User: The target is cyanophage baseplate Pam3 plug gp18 domain-containing protein.

Target sequence: MADSRYAFTPSENNNPPFQITVTLDGGNYIFKTWYNIYSRRWFFTLSDLNQNVIRNAPLISSTEALDINLVFNLFSQNTLIYRDDLGFIYVKDVSSS

Starting binder: DKIQLIDIINLIQQIIQAIILIIISIIKIKRLKKELKSSGVSKKKKKKIKKEIKKLKKKLKEFIEALKRLIEALIDSIKQFLSQ

Structure prediction before any mutation:
Amino acid sequence: MADSRYAFTPSENNNPPFQITVTLDGGNYIFKTWYNIYSRRWFFTLSDLNQNVIRNAPLISSTEALDINLVFNLFSQNTLIYRDDLGFIYVKDVSSS
Amino acid sequence: DKIQLIDIINLIQQIIQAIILIIISIIKIKRLKKELKSSGVSKKKKKKIKKEIKKLKKKLKEFIEALKRLIEALIDSIKQFLSQ
């Protein structure tokens, strides 16, 4: 399965909420971003299709040399990363590197 | 909430992994610098070693930046957890 990418450039100027459906370990999940006013940074929520929250955590940008897997310890076939320097969220297939 | 605690634990695990990568990179750079100073090293080999050191220093900077981001995220996750 090939890697997927989704354009995301967060803005503090009232952009519409970002939501995508991502495939992880052959299942479909809802990935949303939201701005946390207490932390003054973006967070994400990962939910199943029944809207049960699986992970709610800071949206951390990976560097080129080190991927920071947003779904660490949750899935075995895929990783989910954000690159703010490129403006994309990537769903990577672990076997396709 | 159990979900938030698990997420905090996972951040700590990734921080430990980043620290290990930083330590490995520092050790490799020190080893290469020592090799660069040894006698009998050809000009071609010195150039190769210097290039590898530059590459490792670039990676090390990115590992340190990733560690900084993970620590900041851990702090923010703890603040979010305690605000509930």

Model: All structures here are computed, so every effect on binding is a prediction rather than a measurement.

User: Should I expect K2->H/L21->I/S77->T to boost binding?

Model: Yes, a boost is predicted, and this candidate becomes the incumbent. H2 grazes target N56, while I21 and T77 touch target L66 and P58, respectively, more lightly than their predecessors. The gain may be indirect: binder I3 now rests against target F43 and N56, and binder K59 against target A65.

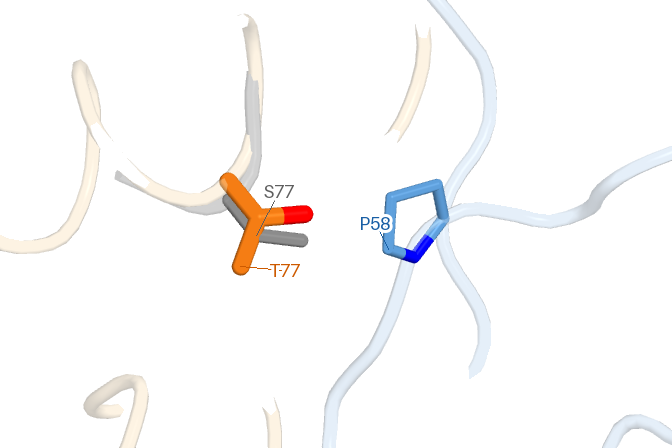
S77->T beside target P58, with the old side chain gray, the new one orange and target residues blue. These views use one predicted model apiece and draw its polar contacts as dashes; the description keeps to bonds found in a majority of the models.

User: Claim: L11->F/Q80->M binds better than the incumbent. Agree or disagree?

Model: Disagree; it's predicted to be about equal, so the incumbent stays. F11 covers target P58 and I60, where leucine only brushes I60. M80 trades a hydrogen bond to target N36 for packing on target W34, N36 and F43, so gains and losses may cancel.

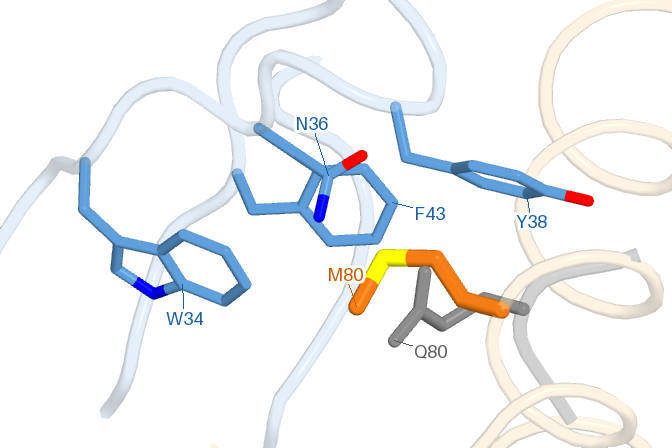
Q80->M with target W34, N36, Y38 and F43.

User: Evaluate Q13->S/D76->N against the incumbent.

Model: It probably underperforms by a wide margin. The shorter S13 loses the hydrogen bond to target N73, and neutral N76 loses the salt bridge to target R41 and contact with target S39. Either mutation could be responsible.

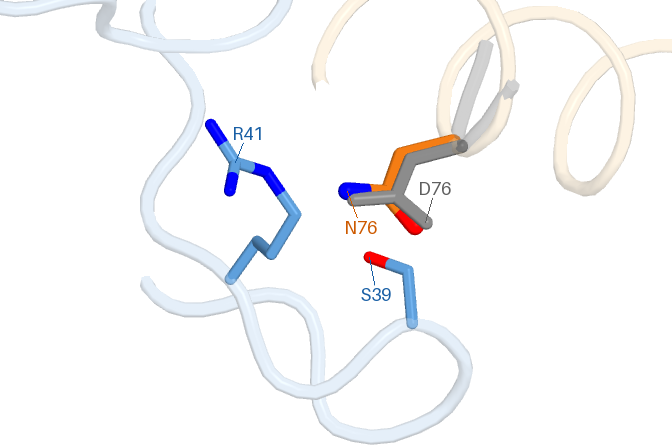
D76->N with target S39 and R41.

User: Is I3->L/E62->Y/D76->R a weaker or stronger partner for the target?

Model: Much weaker, the prediction suggests. No reliable bound arrangement emerges, so only the old contacts offer clues. Arginine at 76 would face the positive target R41, and tyrosine may disrupt the hydrogen bonds from binder E62 to the backbone of target E64 and A65.

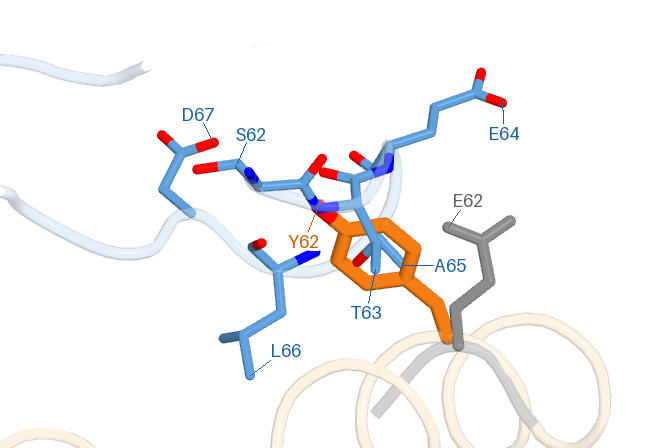
E62->Y laid onto the earlier design's pose, with target S62 through D67.

User: Should I expect H2->N/A18->L to boost binding?

Model: No, expect a steep decline. L18 presses on target L66, which alanine hardly reaches, but N2 has no steady partner and binder I3 leaves target F43 and N56. Loosening the binder's N-terminus may outweigh the added packing.

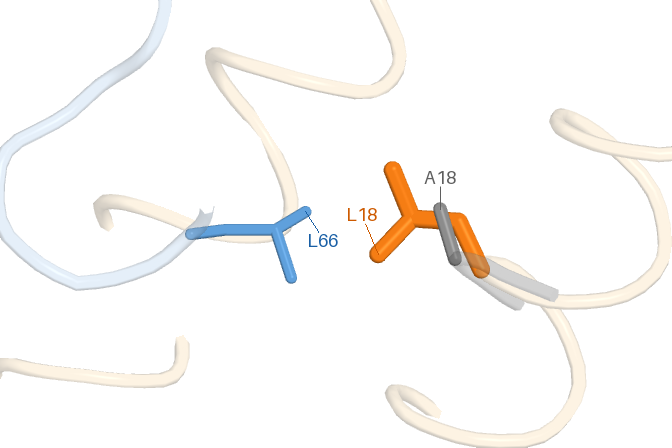
A18->L with target L66.

User: Claim: Q17->R/F63->N/A66->L binds better than the incumbent. Agree or disagree?

Model: Disagree; predicted binding is far worse. Position 17 leaves target F72 and puts a positive charge near target R55, while N63 gives up phenylalanine's packing on target A65 and L66. Binder position 66 moves from target L66 to target I68 and F72, suggesting that the helices shift.

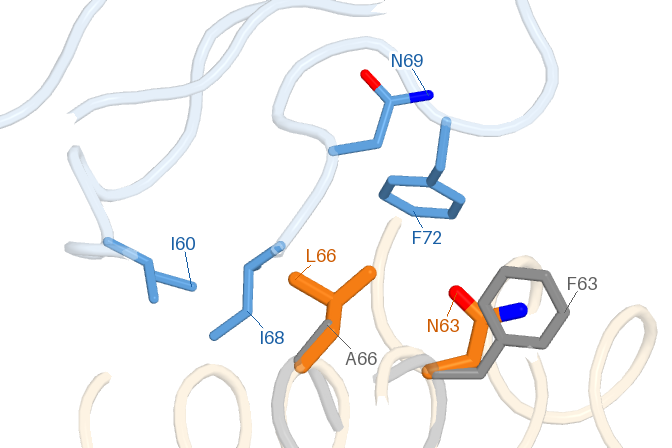
A66->L and F63->N with target I60, I68, N69 and F72, the old binder laid onto the new pose.

User: How does F63->K/R69->V/Q80->F compare with the incumbent?

Model: It probably underperforms. V69 cannot reproduce arginine's hydrogen bonds to target S61 and S62, and K63 keeps target A65 but loses target L66. F80 lies against target W34, N36 and Y38 without glutamine's hydrogen bond. The aromatic packing apparently does not repay these losses.

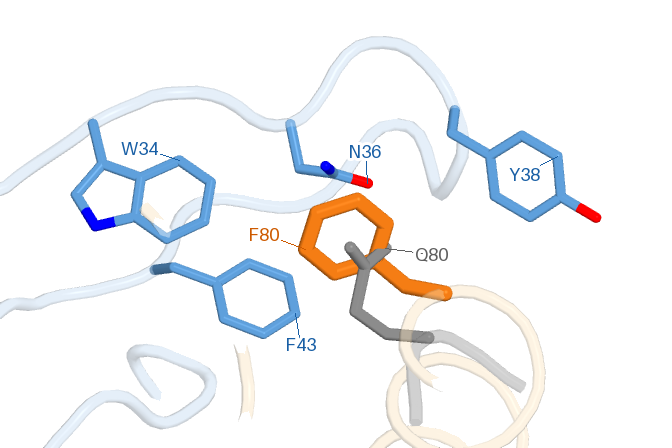
Q80->F with target W34, N36, Y38 and F43.

User: Is E65->N/D76->N/T77->P a weaker or stronger partner?

Model: Far weaker, by prediction. N65 only skims target T63, where glutamate packs, and N76 again lacks the salt bridge to target R41. P77 reaches target F43 and P58, but proline has no backbone amide hydrogen and may destabilize the second helix.

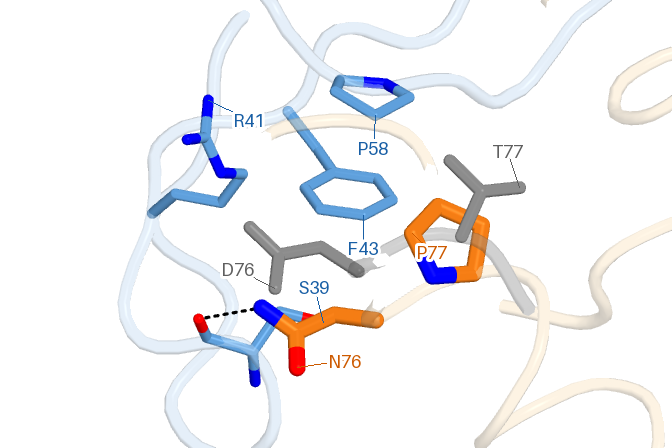
D76->N and T77->P with target S39, R41, F43 and P58.

User: Should I expect D1->L/Q17->V/R69->Q to boost binding?

Model: No, expect a large drop. V17 loses contact with target F72, and Q69 drops the hydrogen bonds to target S61 and S62. L1 merely brushes target W34 and N56. Both replacements of binder R69 lose the same bonds, hinting that arginine's reach matters, though neither is tested alone.

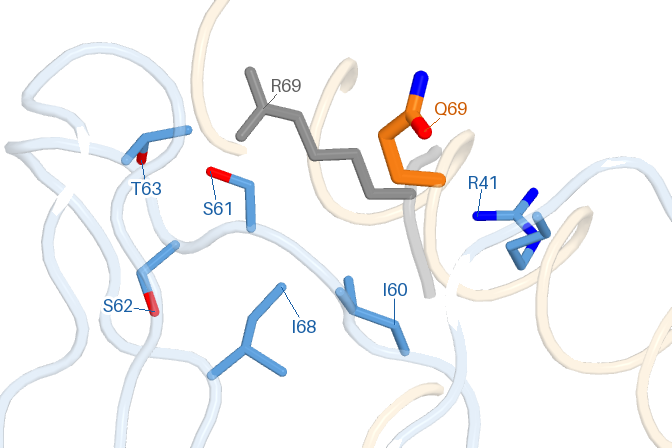
R69->Q with target R41, I60, S61 and S62.

User: Claim: F63->K/D76->M binds better than the incumbent. Agree or disagree?

Model: Disagree; computed binding is about equal, and neither mutation is kept. K63 preserves packing on target A65 and L66. M76 loses the salt bridge but still touches target S39 and R41 and extends to target F43 and P58. That nonpolar contact, which asparagine lacks, may make up for the charge.

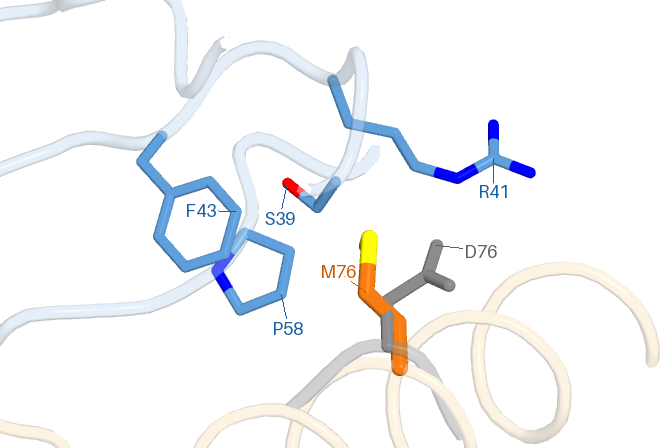
D76->M with target S39, R41, F43 and P58.

User: Evaluate Q13->Y/A66->T/D76->E against the incumbent.

Model: It probably falls far short. Y13 stays on target F72 but loses the hydrogen bond to target N73. E76 keeps its charge yet forms no salt bridge with target R41, perhaps because it is too long. T66 adds a hydrogen bond to target T63 and contact with target I68, without rescuing the candidate.

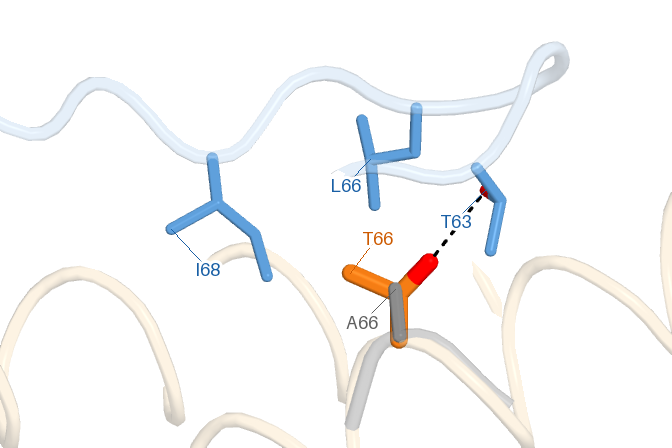
A66->T with target T63, L66 and I68.

User: Is D7->P/E62->D a weaker or stronger partner?

Model: Neither, as modeled, so the incumbent stands. P7 exchanges a salt bridge with target R55 for contact with target A57. D62 keeps the hydrogen bonds to the backbone of target E64 and A65 and adds one to target T63, suggesting that either acid suits this loop.

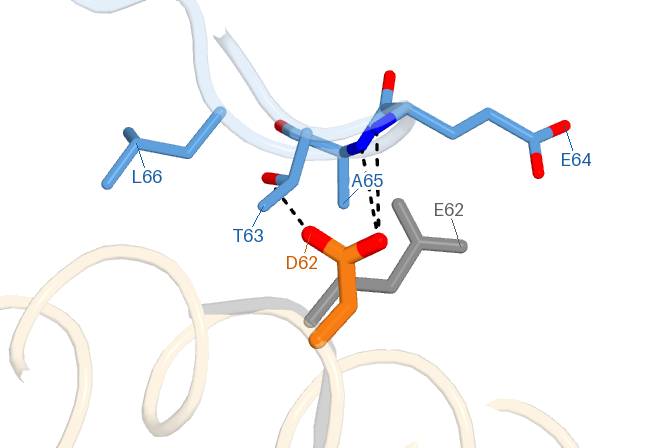
E62->D with target T63, E64, A65 and L66.

User: Should I expect L11->H/Q14->M to boost binding?

Model: No, expect a sharp decline. The candidate cannot be placed on the target with confidence, so explanations are tentative. Methionine cannot replicate the hydrogen bond from binder Q14 to the backbone of target N69, and histidine would bring a polar ring near the nonpolar target I60.

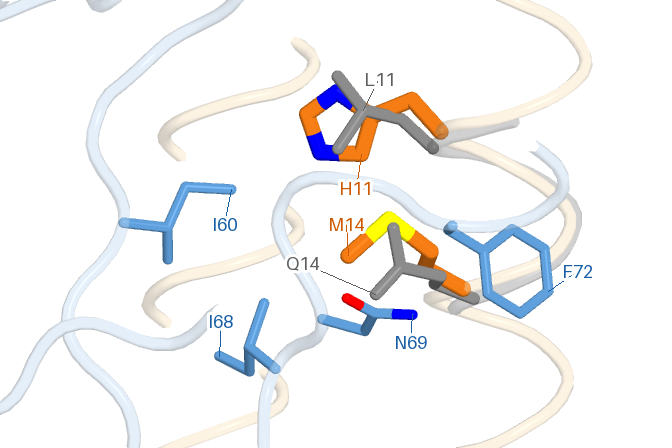
Q14->M and L11->H laid onto the earlier design's pose, with target I60, I68, N69 and F72.

User: Claim: D1->N/I3->M/E62->R binds better than the incumbent. Agree or disagree?

Model: Disagree; it's expected to bind much worse. R62 gains a salt bridge with target E64 but forfeits the hydrogen bonds to the backbone of target E64 and A65, which may matter more than pairing charges. M3 also moves from target F43 and N56 to target V53, and N1 makes no lasting contact.

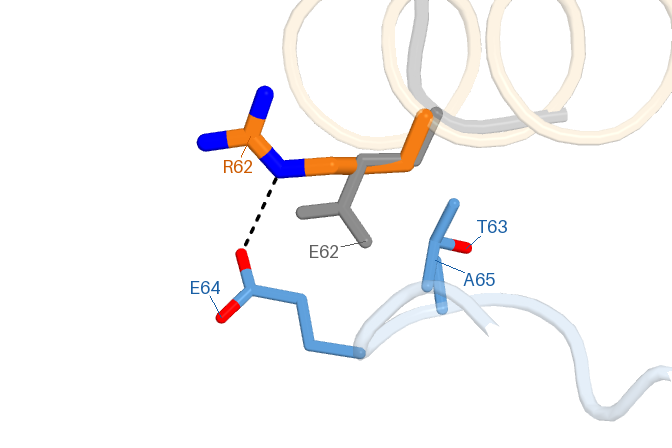
E62->R with target T63, E64 and A65.

User: How does Q14->Y/A66->S compare with the incumbent?

Model: It probably underperforms badly. Y14 keeps glutamine's contacts and adds target I68, so its own contacts don't explain the drop. The cause may be the looser fit of binder S66 against target L66, or losses elsewhere, including the salt bridge from binder D7 to target R55.

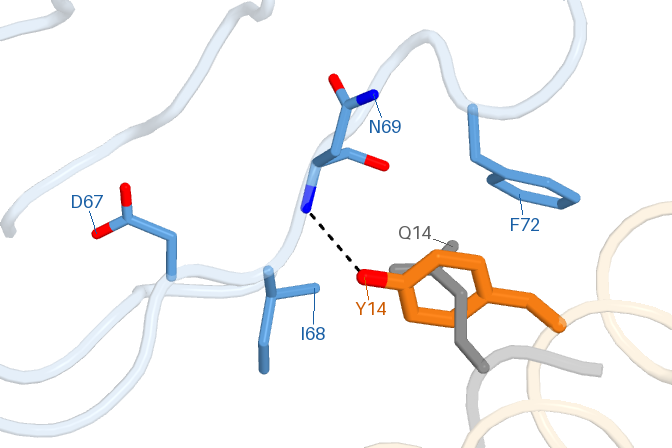
Q14->Y with target D67, I68, N69 and F72.

User: Is D1->H/F63->R a weaker or stronger partner?

Model: Stronger, the prediction indicates, and it becomes the incumbent. Where D1 only grazes target N56, H1 packs against target W34 and hydrogen-bonds to it. R63 retains packing on target A65 and L66 and adds a hydrogen bond to that alanine's backbone. Either mutation, or both, may supply the gain.

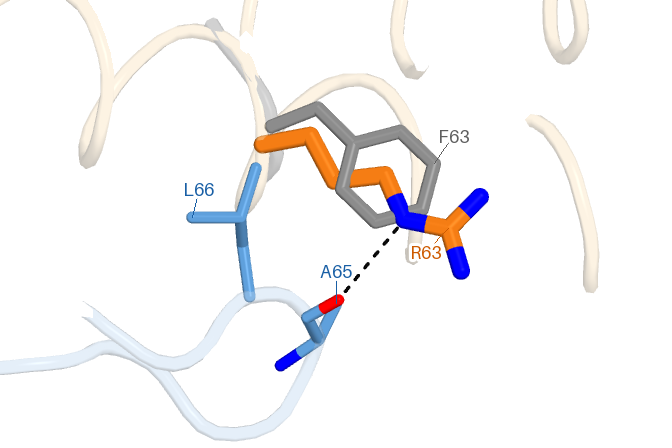
F63->R with target A65 and L66.

User: Which design is best overall?

Model: The one carrying D1->H/K2->H/L21->I/F63->R/S77->T, which is predicted to bind far better than the start.

Final binder: HHIQLIDIINLIQQIIQAIIIIIISIIKIKRLKKELKSSGVSKKKKKKIKKEIKKLKKKLKERIEALKRLIEALIDTIKQFLSQ

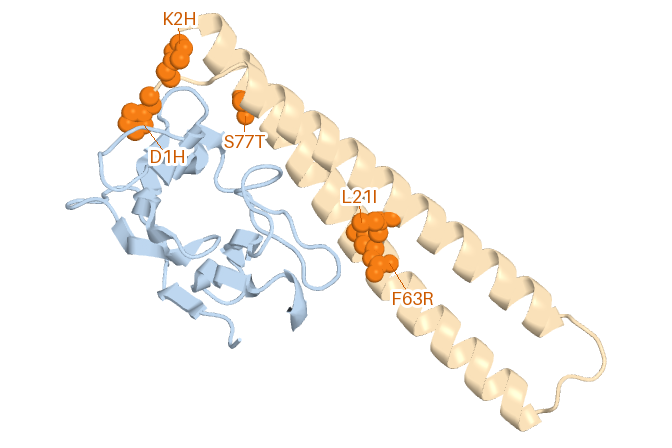
The final complex, with the target pale blue, the binder pale orange and side chains that differ from the start as orange spheres.

User: What does this target want from a binder?

Model: Every candidate combines mutations, so preferences at single positions are inferred. Along the target loop from S61 to L66, the predictions favor hydrogen bonds to the backbone: an acid at binder 62, arginine at 69, and arginine at 63, whose long stem also packs. Nonpolar binder A66, L70 and A73 cover target L66, I68, I60 and P58, and every candidate replacing A66 fares much worse.

On the first helix, they favor the amides N10, Q13 and Q14 against target N69, F72 and N73. At the binder's N-terminus, they favor histidine at 1 against target W34, and H2 and I3 beside target N56, with I3 also on target F43. Binder 76 seems to need aspartate for the salt bridge to target R41 or methionine for broader packing, and binder Q80 supplies a hydrogen bond to target N36.

The predictions disfavor candidates with arginine or tyrosine at 62, a shorter side chain at 69, asparagine, glutamate or arginine at 76, or proline at 77. Trading existing hydrogen bonds for extra bulk at best breaks even.